The target is a DUF2442 domain-containing protein from Pirellulaceae.

Target sequence: MILHILNAELAGPTSLSVRFSDGCDATVDLLPLLSGPMFEPLLNPTVFAQFTLDPVCKTICWPNGADLAPEAIRSLVPTGQEIGG

Starting minibinder sequence: QNYFNDNIPVKLRKPSGYVIAIWYFRNMPPPKLYIRAASKSGREALVISNVKNLDDFDVEKAVKALKEEGLDELIEAFKEAFDKAKEEEKLLQ

Structure prediction before any mutation:
Amino acid sequence: MILHILNAELAGPTSLSVRFSDGCDATVDLLPLLSGPMFEPLLNPTVFAQFTLDPVCKTICWPNGADLAPEAIRSLVPTGQEIGG
Amino acid sequence: QNYFNDNIPVKLRKPSGYVIAIWYFRNMPPPKLYIRAASKSGREALVISNVKNLDDFDVEKAVKALKEEGLDELIEAFKEAFDKAKEEEKLLQ
């Protein structure tokens, strides 16, 4: 089953509360992913907050074209915290 | 520490609404390549592969996945996106 992000809400300056299509709800700090020319602008919380869900890829994206594989975001969720975060 | 300085997001959007997205995370243990193709109609394909570098990836694996999902029209777009991802990988080395 291909993993999708069903819902995302801002939870901190670099953190999102995310619901995945596999039933996982978690708050994830995306800071480890925010490096390199495409992603470093997202270190500004005002820019980070402008995320949306891309209806075709069904994942998090930003106005500058940055996006993330749902599986990469999912990999940041600790195994013991997948439910109830 | 910079876990994703090798994150290579390549996205091509076709006028028909198809999207090809490629993500390559070289610094993950193991390094992971994600290839996703999607359409507005809901057809989609996903390939996940553990490769040390993009030159080692078997492109026919992705072509087969696209054909199985009825996304044959995206094969050339995928090859274009993958070539871009390989160019980006070389710039990070």

All structures and effects described here are computed by a structure prediction model, not measured, and real binding may differ.

## Mutant 1: G17Y

Binder G17, in the second strand, only grazes target V56. What happens when a large tyrosine replaces it?

The predicted effect is neutral, and the starting design remains the reference, the best design so far. Y17 finds no lasting partner, which suggests that the added ring lies outside the interface. Contacts appear elsewhere, including one between binder F25 and target L68, but bring no net gain.

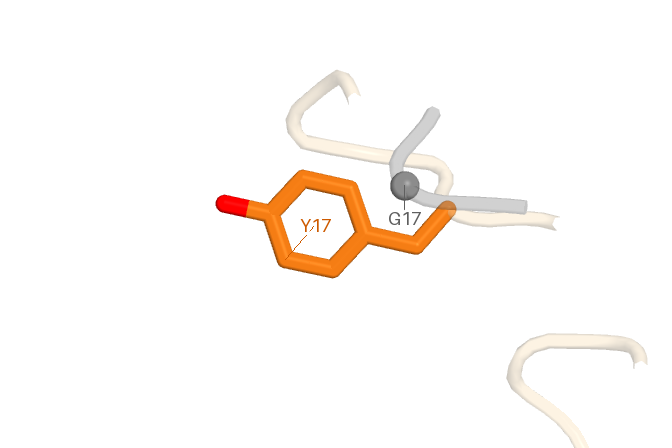
G17Y, with the old side chain in gray and the new one in orange; target residues, blue in close-ups, are too distant to be drawn here. In every panel, a dashed line is a polar contact in that particular model; a bond that most other predictions lack is treated as absent in the text.

## Mutant 2: Y34I and R36I

In the binder's third strand, Y34 lies against target A69 and E71, while R36 hydrogen-bonds to the backbone of target L3 and C57. How does isoleucine fare at both positions?

The pair is computed to be unfavorable and is dropped. The binder can no longer be placed reliably on the target. Isoleucine has neither a flat ring nor a side chain that donates hydrogen bonds, so either replacement could be responsible.

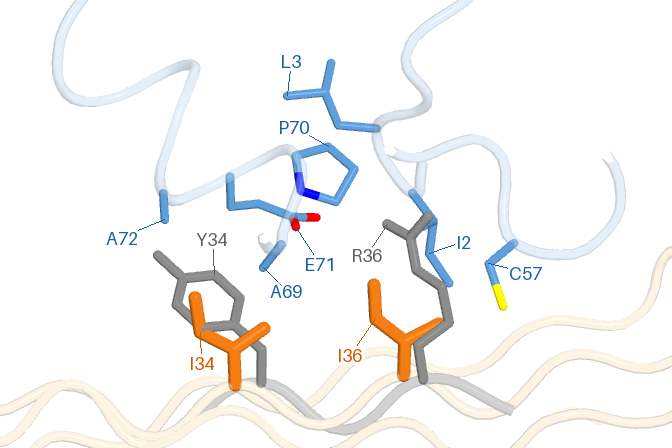
Y34I and R36I, with target I2, L3, C57 and A69 through A72.

## Mutant 3: K11Y and Y34R

Binder K11, in the first strand, forms a salt bridge with target D67, and binder Y34 rests on target A69 and E71. What follows from combining K11Y with Y34R?

The modelled interface deteriorates, so the reference stands. The binder's position becomes uncertain. Losing the charge that pairs with target D67 may matter, as may losing the ring over target A69, but this mutant cannot separate the two.

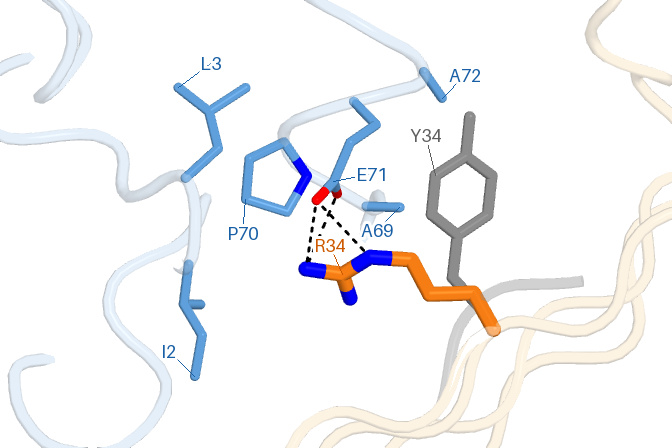
Y34R, with target I2, L3 and A69 through A72.

## Mutant 4: N2Y

Binder N2, in the N-terminal loop, makes only glancing contact with target S35. Does tyrosine make a difference here?

The modelled interface is about as good as before, and N2Y is not kept. Y2 has no consistent contact with the target, although binder F25 again reaches target L68. This end of the chain probably contributes little.

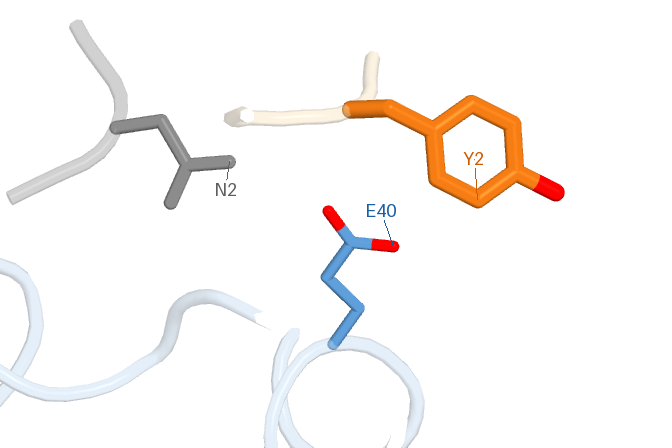
N2Y near target E40, with the old binder laid onto the new pose.

## Mutant 5: Y3F

In the same loop, binder Y3 leans on target P32. What is the effect of Y3F, which keeps the ring and removes its hydroxyl?

The replacement is computed to be neutral, leaving the reference unchanged. F3 does not hold on to target P32, while binder F25 picks up target L68. The ring's contact with the proline seems dispensable, or else is offset elsewhere.

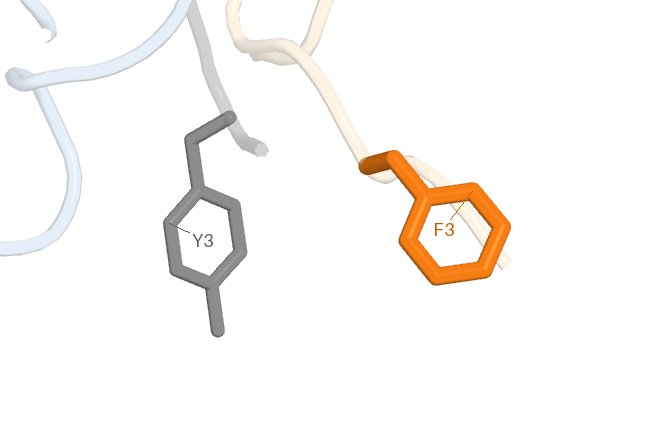
Y3F, with the old binder laid onto the new pose and no target residue near enough to draw.

## Mutant 6: F4S and D6S

Binder F4 sits against target P32, and its backbone hydrogen-bonds to target S35. Its loop neighbor D6 has no regular partner. What happens when both become serine?

The predicted effect is positive, and this mutant becomes the reference. The serines only skim the target, S4 at G36 and S6 along S35 to P37. Elsewhere, binder N27 gains a hydrogen bond to the backbone of target P32, binder F25 meets target L68, and binder K11 takes over from V19 in touching target C57. Smaller, uncharged loop residues may let the binder settle differently, though neither replacement can be credited alone.

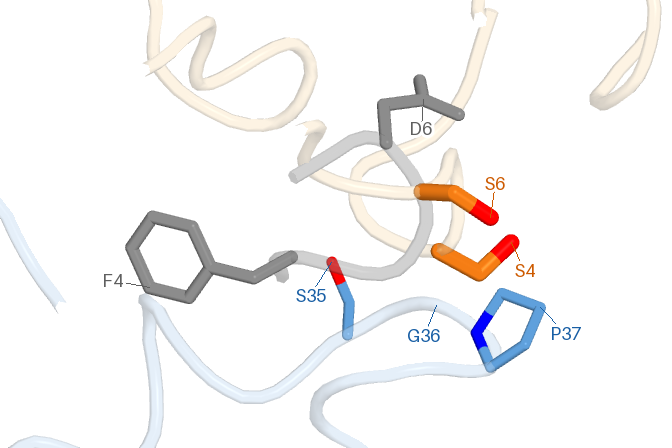
F4S and D6S beside target S35, G36 and P37, with the old binder laid onto the new pose.

## Mutant 7: M28G

Binder M28, in the loop after the second strand, nestles against target L33. What does removing its side chain do?

M28G is computed to be unfavorable and is discarded. G28 makes no stable contact, and the binder also loses the R13 salt bridge to target D54, the V19 contact with target V56 and the N27 hydrogen bond to target P32. Methionine may act as a hydrophobic support that helps seat the rest of the binder.

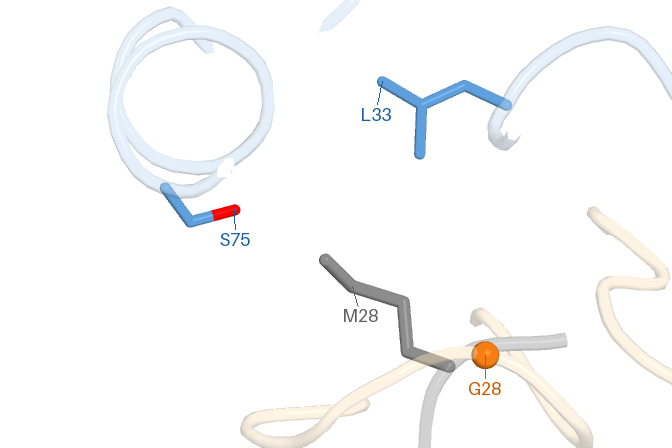
M28G, with target L33 and S75.

## Mutant 8: W23V

In the second strand, binder W23 hydrogen-bonds to target D67 and covers target D67, L68 and A69. How does valine compare?

The modelled interface deteriorates sharply, and tryptophan stays. No dependable arrangement of the complex emerges. Valine suits a strand, but it lacks both the broad surface and the NH donor of the indole ring, so W23 is probably a central anchor.

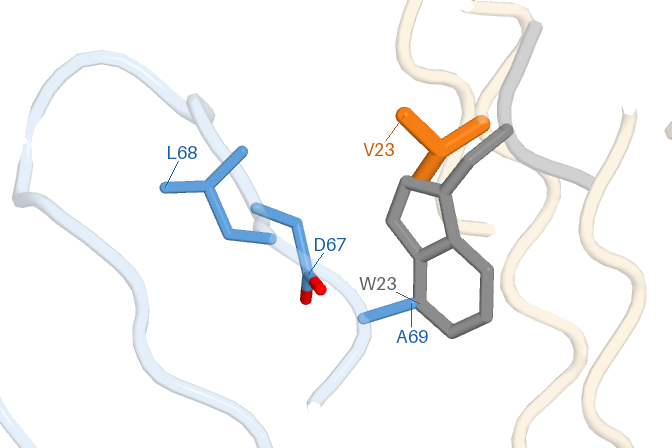
W23V, with target D67, L68 and A69.

## Mutant 9: Y34W

In the reference, binder Y34 contacts target A69, E71 and A72. What comes of enlarging it to tryptophan?

The predicted effect is negative, so the reference is retained. W34 touches target A69 and E71 but not A72. Binder V19 and R36 gain contact with target C57 as binder K11 loses it, and binder F25 and N27 let go of target L68 and P32, respectively. The larger ring may shift the binder away from its better fit.

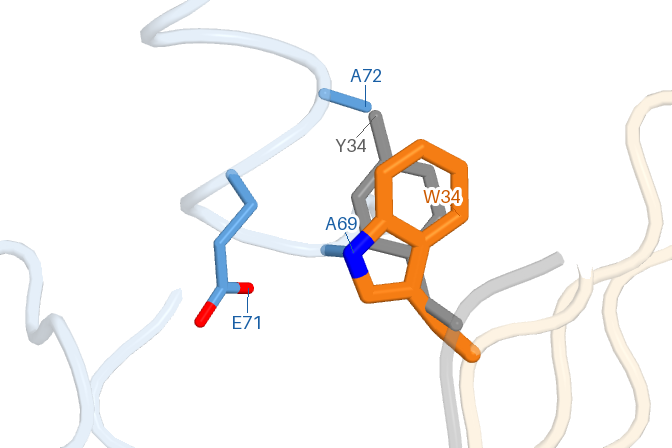
Y34W, with target A69, E71 and A72.

## Mutant 10: S4H and Y34A

Binder S4 just brushes target G36, whereas binder Y34 spans target A69, E71 and A72. How does the design respond to S4H together with Y34A?

The modelled interface deteriorates, and neither replacement is kept. H4 has no persistent partner, and A34 scarcely reaches target A69. The hydrogen bond from binder N27 to target P32 also disappears. Loss of the ring at position 34 is a plausible cause, but S4H may contribute.

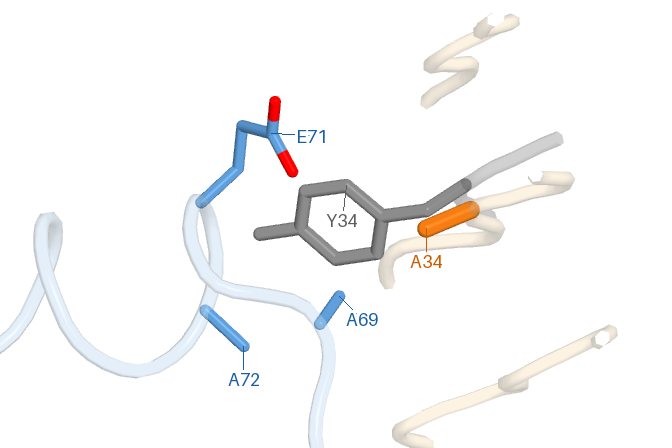
Y34A, with target A69, E71 and A72.

## Mutant 11: Y34R

The target patch under binder Y34 includes the acidic E71 alongside A69 and A72. What does a positively charged arginine do here on its own?

It is computed to be strongly unfavorable, and the reference holds. The model cannot settle on a placement for the binder. A possible charge pair with target E71 apparently does not compensate for exchanging a rigid ring for a long, flexible chain. Y34R may therefore also account for the result of mutant 3, although the reference differs.

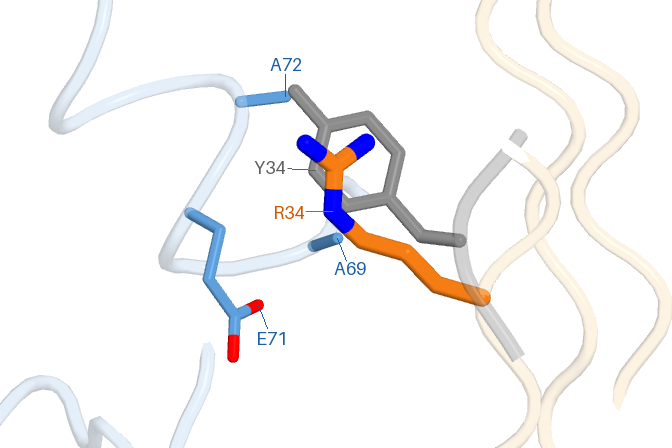
Y34R, with target A69, E71 and A72.

## Mutant 12: V19L and A45K

Binder V19, in the second strand, touches target V56, while binder A45, in the fourth, hardly meets target I2. What results from V19L with A45K?

The predicted effect is negligible, and the pair is not carried forward. L19 reaches both V56 and C57 of the target, and K45 stays at the fringe of target I2. Binder M28 gains target A72 while binder I48 loses target E71, so the changes may simply balance.

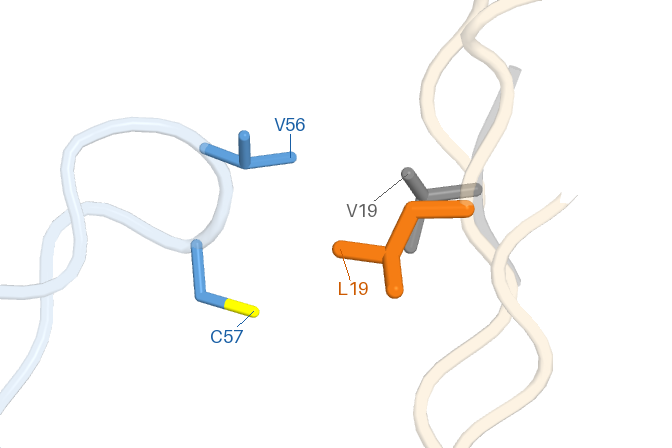
V19L, with target V56 and C57.

## Mutant 13: Y34H

Binder Y34 still lies across target A69, E71 and A72. How does histidine, a smaller polar ring, perform in its place?

The modelled interface improves, and Y34H joins F4S and D6S in the new reference. H34 keeps target A69 and E71, while binder V19, F25 and E44 gain contacts with target C57, A69 and H4, respectively. A compact ring may preserve the local packing while letting nearby strands approach. That reading fits the results with bulky tryptophan and flexible arginine and, less directly, the double mutants carrying isoleucine or alanine.

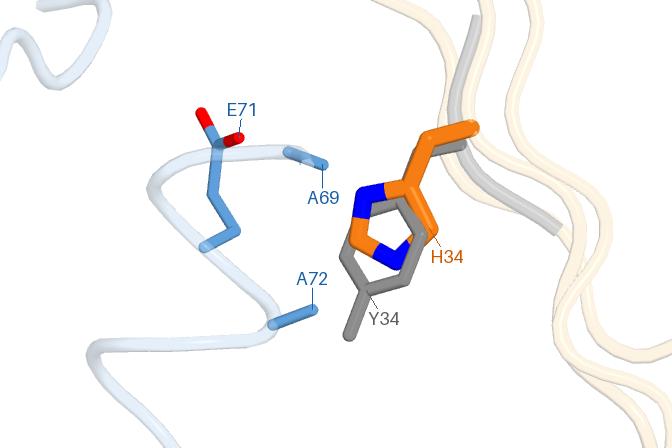
Y34H, with target A69, E71 and A72.

## Mutant 14: P9I and M28T

Binder P9, in the first strand, fits against target M38 and F39. Binder M28 now only lightly touches target L33, A72 and S75. What happens with the beta-branched replacements P9I and M28T?

The predicted effect is strongly negative, and both are rejected. The complex is too uncertain for new contacts to be read. Isoleucine may disturb a shape set by proline, and threonine may be too short to give the support inferred for methionine, but their shares are unknown.

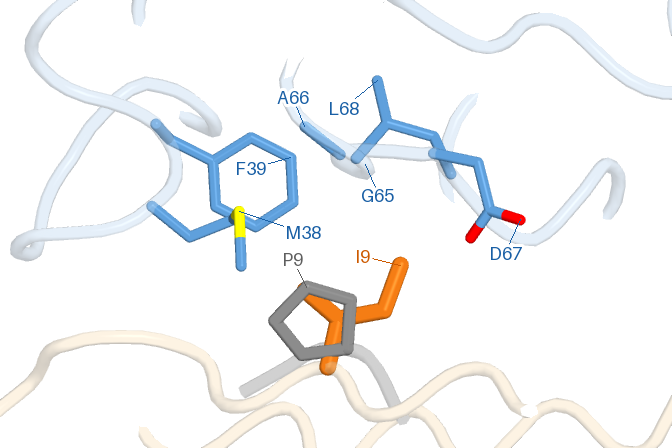
P9I, with target M38, F39 and G65 through L68.

## Mutant 15: N7S and V19W

Binder loop residue N7 hydrogen-bonds to the backbone of target L33, pairs backbone to backbone with target S35 and touches target F39. Binder V19 rests on target V56 and C57. What follows when N7S shortens one and V19W enlarges the other?

The modelled interface deteriorates greatly, leaving the reference in place. No trustworthy binding geometry remains. Serine may fall short of asparagine's partners, or tryptophan may crowd a site that accommodates valine and leucine; both could be true.

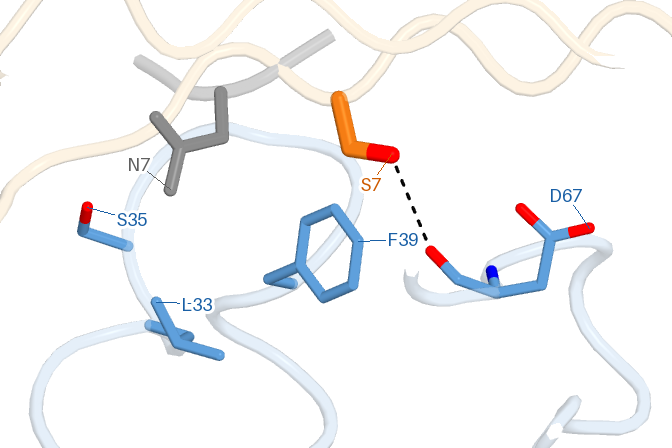
N7S, with target L33, S35, F39 and D67.

## Mutant 16: N27S

Binder N27, in the loop after the second strand, hydrogen-bonds to the backbone of target P32 and contacts target S35. What does the shorter serine do here?

N27S is computed to be strongly favorable and is kept. S27 retains the hydrogen bond but gives up target S35. Neighboring binder M28 now presses against target P32 and L76, while binder F25 leaves target L33. Making the bond with a shorter residue probably draws the loop in, bringing methionine onto the hydrophobic patch.

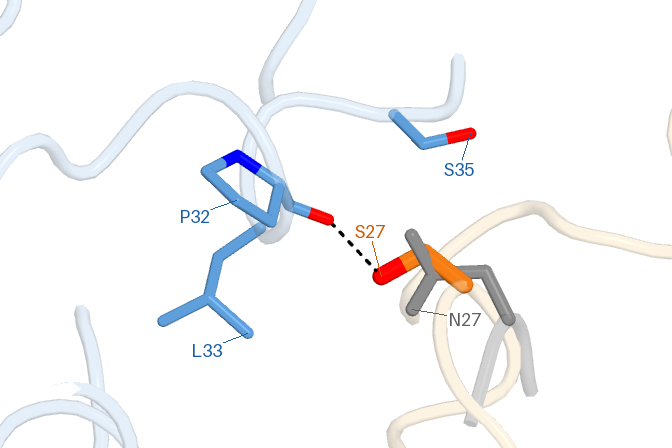
N27S, with target P32, L33 and S35.

## What this target wants

The best design is mutant 16, which carries F4S, D6S, N27S and Y34H. Its interface is predicted with confidence and is computed to be far better than the starting one.

Final sequence: QNYSNSNIPVKLRKPSGYVIAIWYFRSMPPPKLHIRAASKSGREALVISNVKNLDDFDVEKAVKALKEEGLDELIEAFKEAFDKAKEEEKLLQ

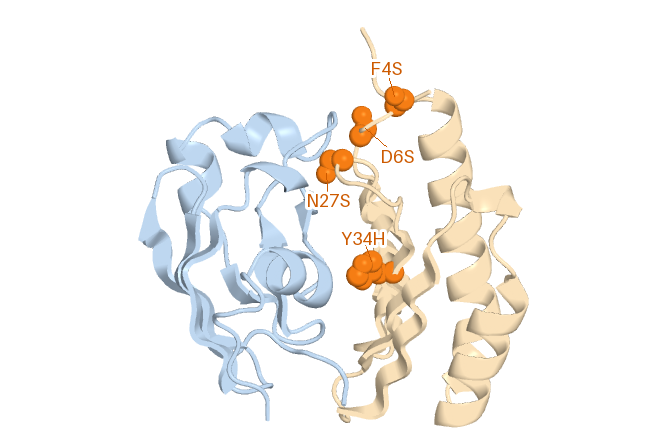
The final complex, with the target in pale blue, the binder in pale orange and the side chains that differ from the start as orange spheres.

The predictions favor an aromatic center on the binder: W23 covering target D67 to A69 and hydrogen-bonding to D67, F25 on target L68, A69 and A72, and a compact ring at position 34 against target A69 and E71. Modest hydrophobic residues surround it, with binder P9 on target M38 and F39, V19 on target V56 and C57, and M28 on target P32 and L76.

Polar contacts complete the modelled interface, although most are not tested individually. Binder K11 and R13 offer positive charge to target D54, and K11 also to target D67. Binder N7 and R36 hydrogen-bond to the target backbone, and binder R36 and E44 to target H4. In the binder's loops, the predictions favor serine at position 27 and, as a pair, at positions 4 and 6.

They disfavor valine in place of W23, glycine in place of M28, and tryptophan or arginine at position 34. Adding tyrosine at binder position 2 or 17 brings no predicted benefit.